A helical minibinder against a Bdellovibrionales cold-shock domain protein

The site on this CSD domain-containing protein, from an unclassified Bdellovibrionales bacterium, posed a problem of mixed chemistry. Greasy side chains lay among serines and a lysine on its strands, and the chain ended in a hydrophobic tail with exposed backbone. A binder had to cover the nonpolar surface without stranding the polar groups. All structures and binding changes here were computed, and none was measured in the lab.

Target: MIFGRIKCYFQSRGYGYIEDFSGREVYFYYTSVEGAAPCDIVNGASVCFEVISTGIGLEAQHVKISNML

Starting binder: PSDAELRDEYVDEALEKQRRAGRALRRAPPSPELRRKKDEANRLMMEFWEKVLDPNVSIAEVRRVAERAIRAMEEIVELFIELMRAAGLDPNQ

Backbone model:
Amino acid sequence: MIFGRIKCYFQSRGYGYIEDFSGREVYFYYTSVEGAAPCDIVNGASVCFEVISTGIGLEAQHVKISNML
Amino acid sequence: PSDAELRDEYVDEALEKQRRAGRALRRAPPSPELRRKKDEANRLMMEFWEKVLDPNVSIAEVRRVAERAIRAMEEIVELFIELMRAAGLDPNQ
């Protein structure tokens, strides 16, 4: 399980990227986000996730988002 | 269930409670008591994230910090309901 923050999420396209604490960019699709509606995906939110390597880069799976109150 | 599965279950429950508390805070009129509870819940949730993501932290310690964060978020919802009822409003709308 890896920790990071949502750096950018494109609501109209349904994807974005996470910056982990080592500075890596990890792409995610909204369908990989668990327990949150797409409208609750907010830039700067803390996340934990699993990483898979794809042919085009790193992709996040099982993304769990924490939005500070 | 395995420790990894329990950690995932605690994360899922804590995030569900956080979302419910967030919805309550967006509907609530301003209140110093709600603000204090919000700040406490945020602090406890940060502690929970620190512990749950550390593989060297025991599942018993993860449970303890998860339960504290979850309780803090439940208290926000409980206070919201009290404030709505005191104002003559329906908390469920």

The binder docked through its first two helices. From helix 1, Asp12 formed a salt bridge with target Lys64, and Gln18 hydrogen-bonded to target Ser66 and the Asn67 backbone. From helix 2, Trp49 lay across target Phe3, Cys48 and Ser66. Both helices closed around the target's terminal Leu69.

The first candidate, D8V, replaced a helix 1 aspartate that only grazed target Met1 and Lys64. Predicted affinity was much higher, and it became the running best. Val8 packed on Met1, while binder Val11 picked up target Phe3 and Trp49 spread onto target Ser46 and Ile65. A nonpolar group probably suited the methionine better than a carboxylate, although binder Gln18 lost its bond to target Ser66.

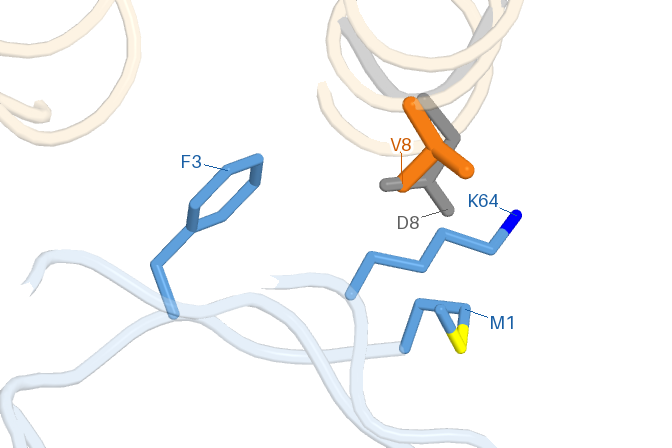
D8V near target Met1, Phe3 and Lys64, with the old binder laid onto the new pose; in all close-ups the old side chain is gray, the new one orange and the target blue. Throughout, dashed lines are the polar contacts of just the one model drawn; the description keeps to bonds found in a majority of the models.

V52I lengthened a helix 2 valine that rested on target Phe3. This candidate was predicted to bind more weakly. Isoleucine reached no new partner, and binder Trp49 slipped off target Ile65, so the added carbon apparently bought nothing.

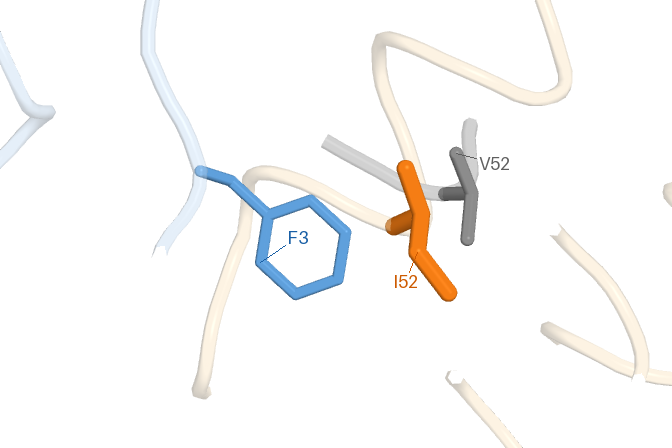
V52I beside target Phe3.

D90S changed a binder loop residue with no steady target contact. Predicted affinity fell sharply. The complex could no longer be placed with confidence, which the contacts did not explain.

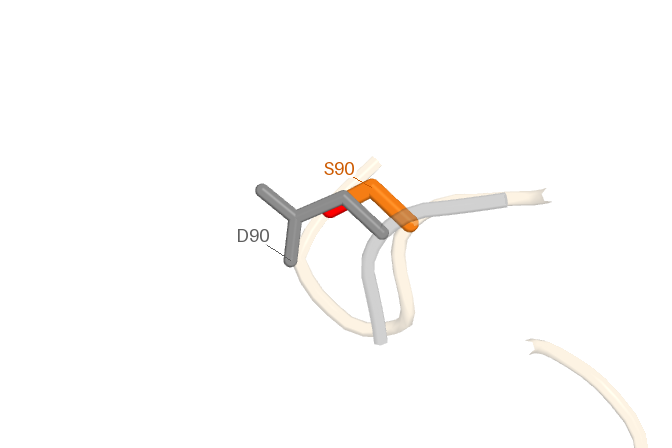
D90S laid onto the earlier pose, with no target residue close enough to draw.

Next, V11I enlarged the helix 1 valine lying against target Phe3. The candidate was predicted to bind far more weakly, and no reliable pose emerged. A longer branched side chain may have been hard to fit there.

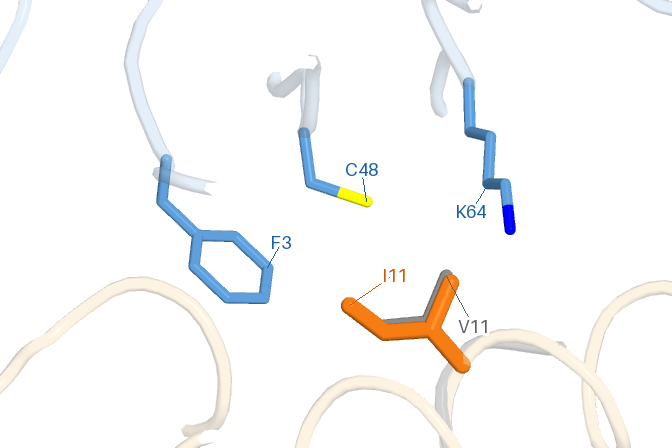
V11I laid onto the earlier pose, near target Phe3, Cys48 and Lys64.

D3E extended an acid at the start of helix 1, clear of the target. Predicted affinity was lower. The glutamate made no steady contact either, and small shifts elsewhere offered no clear cause.

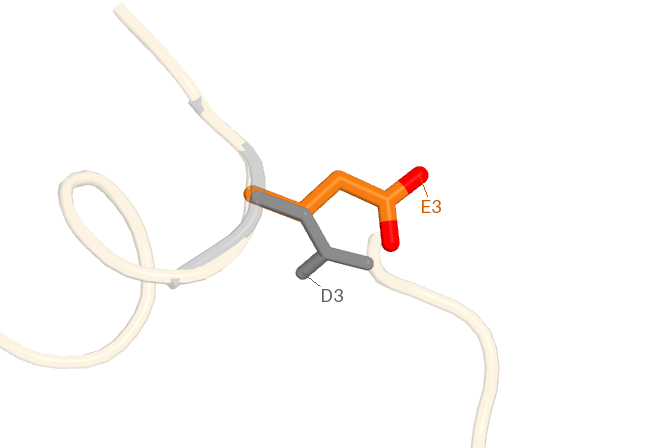
D3E with the old binder laid onto the new pose and no target residue in range.

W49M replaced the tryptophan that spanned target Phe3, Ser46, Val47, Ile65 and Ser66. The loss in predicted affinity was large. Methionine reached only Phe3 and Cys48, and binder Val11 and Val52 both lost Phe3. The broad indole presumably bridged the strands as a slimmer side chain could not.

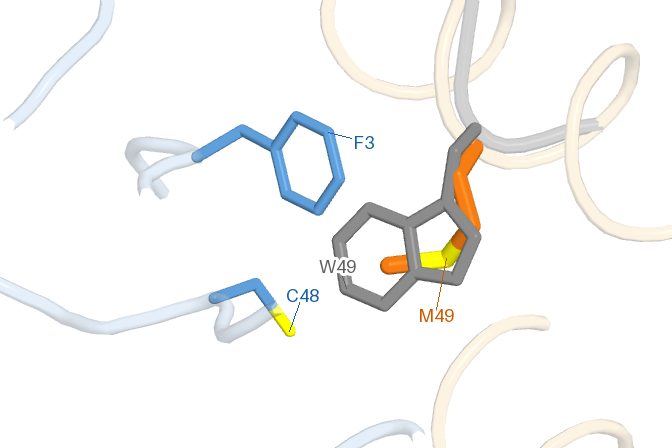
W49M near target Phe3 and Cys48, with the old binder laid onto the new pose.

L53Q put an amide in place of a helix 2 leucine that touched target Phe3, Gly4 and Phe21. Predicted to bind much more tightly, this candidate took over as the running best. Gln53 kept both phenylalanines, and binder Leu15 regained target Ile65 and Ser66. No hydrogen bond from the glutamine appeared, but at this edge of the site it could plausibly lay its methylenes on the rings and leave its amide in water.

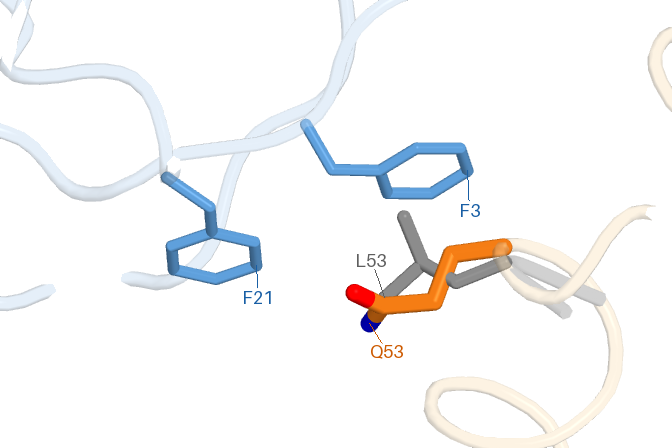
L53Q near target Phe3 and Phe21, with the old binder laid onto the new pose.

V11A trimmed binder Val11, which by then packed on target Met1. Predicted affinity went down. Alanine touched Phe3 instead, while binder Leu15 lost target Ile65 and binder Arg19 let go of target Gly35. Taken with the isoleucine result, this suggested that valine was about the size the position needed.

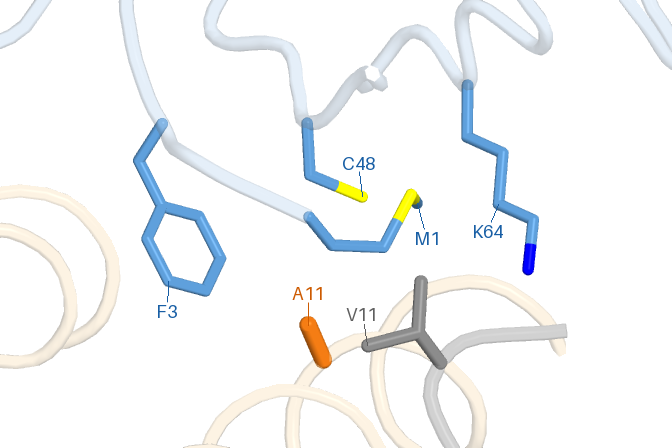
V11A among target Met1, Phe3, Cys48 and Lys64.

L25K introduced a charge where a helix 1 leucine met target Leu69. Binding was predicted to be far weaker, with no dependable pose. Lysine was probably a poor cover for the target's aliphatic side chain.

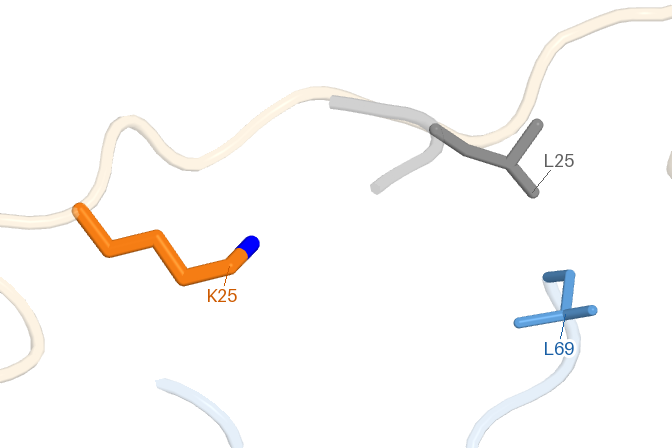
L25K laid onto the earlier pose, beside target Leu69.

N42L altered a helix 2 asparagine that packed on target Met68 and Leu69 and hydrogen-bonded to the Leu69 backbone. Predicted affinity dropped steeply, and the docking became uncertain. Leucine is similar in size but cannot make that bond, which was the likely cost.

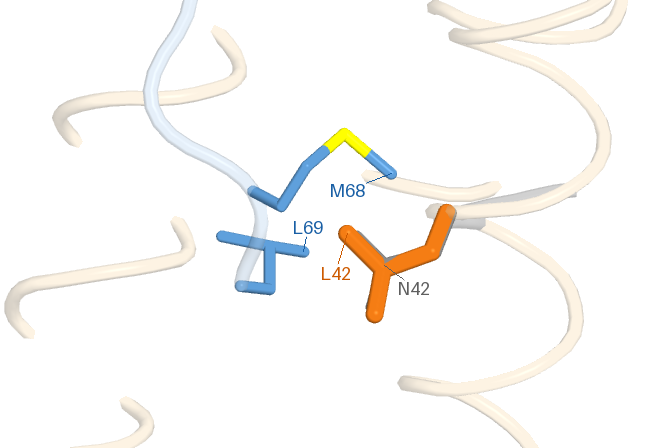
N42L laid onto the earlier pose, beside target Met68 and Leu69.

A41Y placed a ring on helix 2 where alanine had just brushed target Leu69. This candidate was predicted to bind much more weakly and had no trustworthy pose. Tyrosine may have crowded the space that the target's tail occupied.

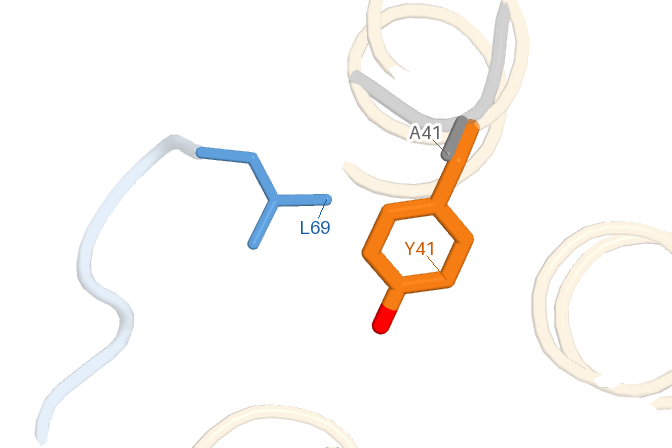
A41Y laid onto the earlier pose, next to target Leu69.

L15F made an aromatic of the helix 1 leucine lying along target Lys64, Ile65 and Ser66. Predicted affinity was far lower. Phenylalanine kept Lys64 and Ser66 but missed Ile65, so a flat ring seemed to follow this strand less well.

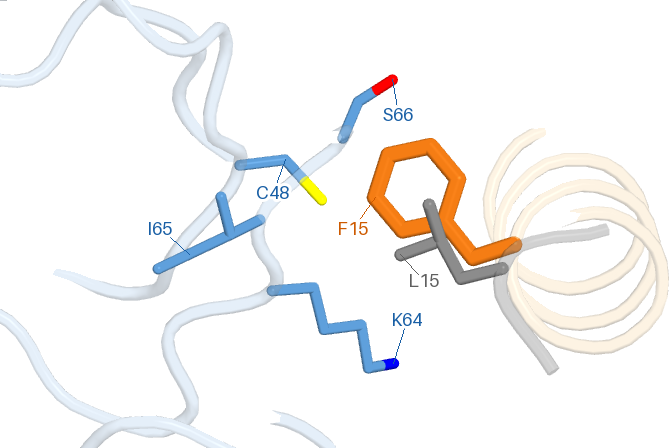
L15F with target Cys48, Lys64, Ile65 and Ser66.

The next candidate combined W49F and Q53L. Binder Trp49 had covered target Phe3, Ser46 to Cys48 and Ser66, and Gln53 had touched target Phe3 and Phe21. The pair was predicted to bind far more weakly. Phe49 fell short of Ser46 and Val47, and Leu53 traded Phe21 for Met1. Both shrinking the ring and undoing the earlier glutamine gain could have contributed.

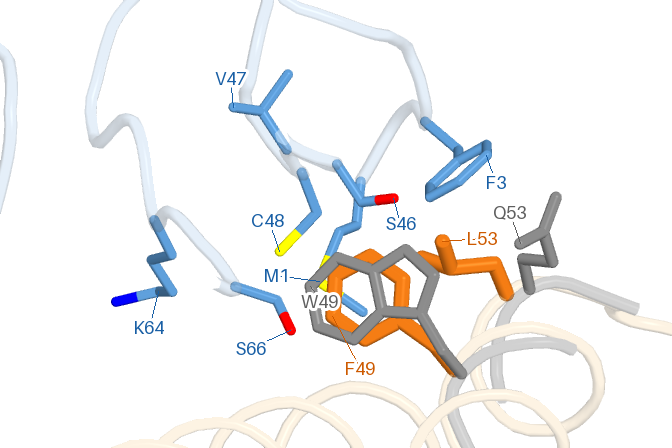
W49F and Q53L with target Met1, Phe3, Ser46, Val47, Cys48, Lys64 and Ser66.

Q18T and M46I also came together. Binder Gln18 had bonded to target Ser66 and the Asn67 backbone while touching Leu69, and binder Met46 had leaned on target Met68. Predicted affinity was much lower. Both new residues kept their nonpolar partners, but Thr18 made neither hydrogen bond. Its short reach was a plausible cause, though the mutations were not separated.

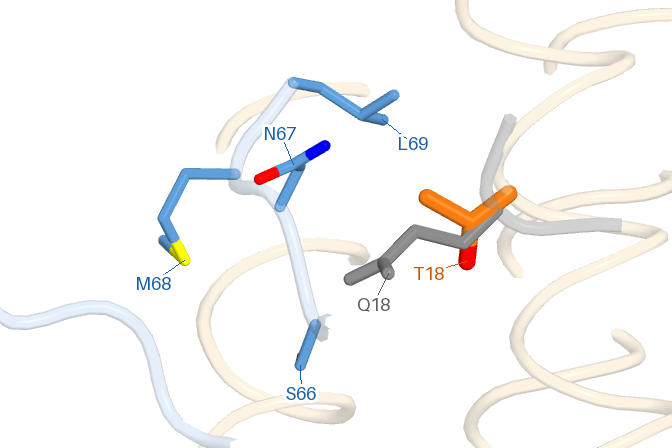
Q18T near target Ser66, Asn67, Met68 and Leu69.

V52W and V65A changed the binder valine on target Phe3 and a helix 3 valine away from the interface. Predicted affinity rose, making this the running best. Trp52 spread over target Met1, Ile2, Phe3 and Cys48, while Ala65 stayed out of contact. Binder Val11 shifted to target Cys48 and Lys64, and Trp49 gained a hydrogen bond to target Ser66. The indole may have helped by reaching surface that isoleucine could not, but its share was not isolated.

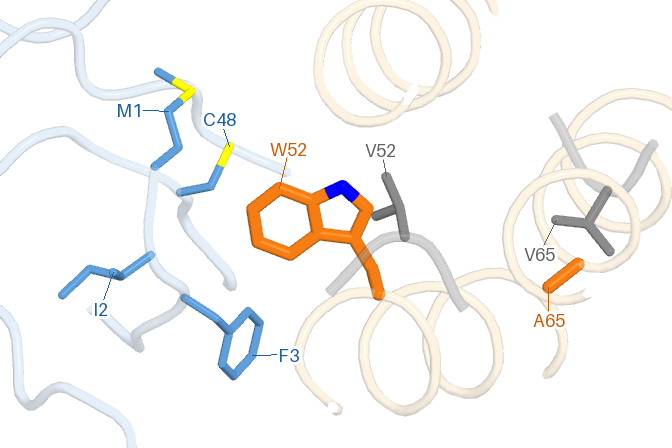
V52W and V65A, with target Met1, Ile2, Phe3 and Cys48.

A21N made a polar residue of the helix 1 alanine touching target Leu69. The candidate was predicted to bind much more weakly. It docked differently, and Asn21 had no steady partner, perhaps because a larger, polar group fitted badly against the leucine.

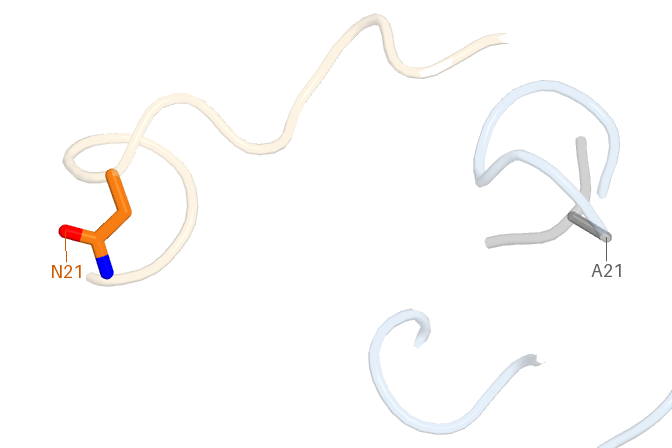
A21N with the old binder laid onto the new pose and no target residue near enough to show.

N42Y and Q53Y put tyrosines at the binder asparagine holding the target's Met68 and Leu69 and the glutamine on target Phe3 and Phe21. Predicted affinity was far lower, and no convincing pose remained. Loss of the asparagine's backbone bond would agree with N42L, but either ring could have been responsible.

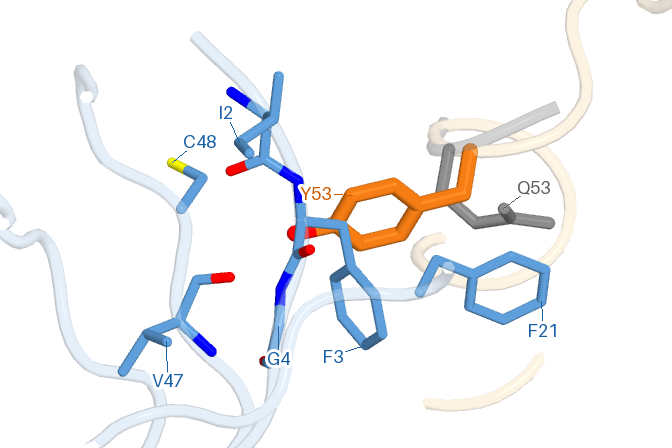
Q53Y laid onto the earlier pose, near target Ile2, Phe3, Gly4, Phe21, Val47 and Cys48.

The best design overall carried D8V, L53Q, V52W and V65A. It had a confidently modelled interface and was predicted to bind far more tightly than the start.

Final binder: PSDAELRVEYVDEALEKQRRAGRALRRAPPSPELRRKKDEANRLMMEFWEKWQDPNVSIAEVRRAAERAIRAMEEIVELFIELMRAAGLDPNQ

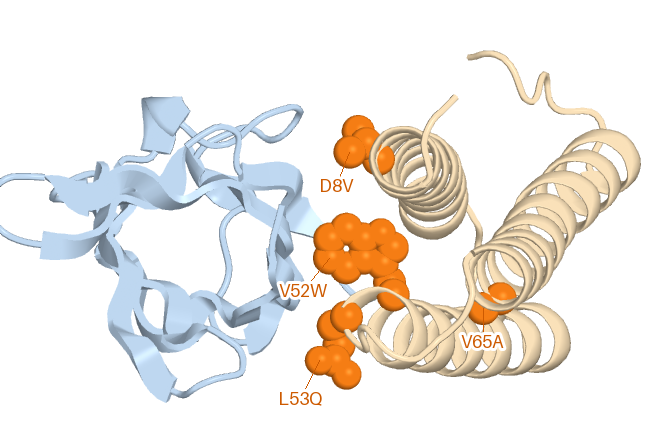
The final complex, with the target pale blue, the binder pale orange and the side chains that differ from the start as orange spheres.

On the target's strands around Phe3 and Cys48, the predictions favored broad aromatic cover from binder Trp49 and, less certainly, Trp52, with glutamine at 53 on the rim by target Phe21. Helix 1 did best with modest aliphatic residues, namely valines at 8 and 11 and leucine at 15, beside the untested salt bridge from Asp12 to target Lys64. At the target's tail, the predictions favored binder amides at 18 and 42 to bond with the backbone, and binder Ala21, Leu25 and a small residue at 41 around target Leu69. They argued against shrinking Trp49, enlarging positions 11, 15 or 41, giving up those amides, or putting polar groups at 21 and 25.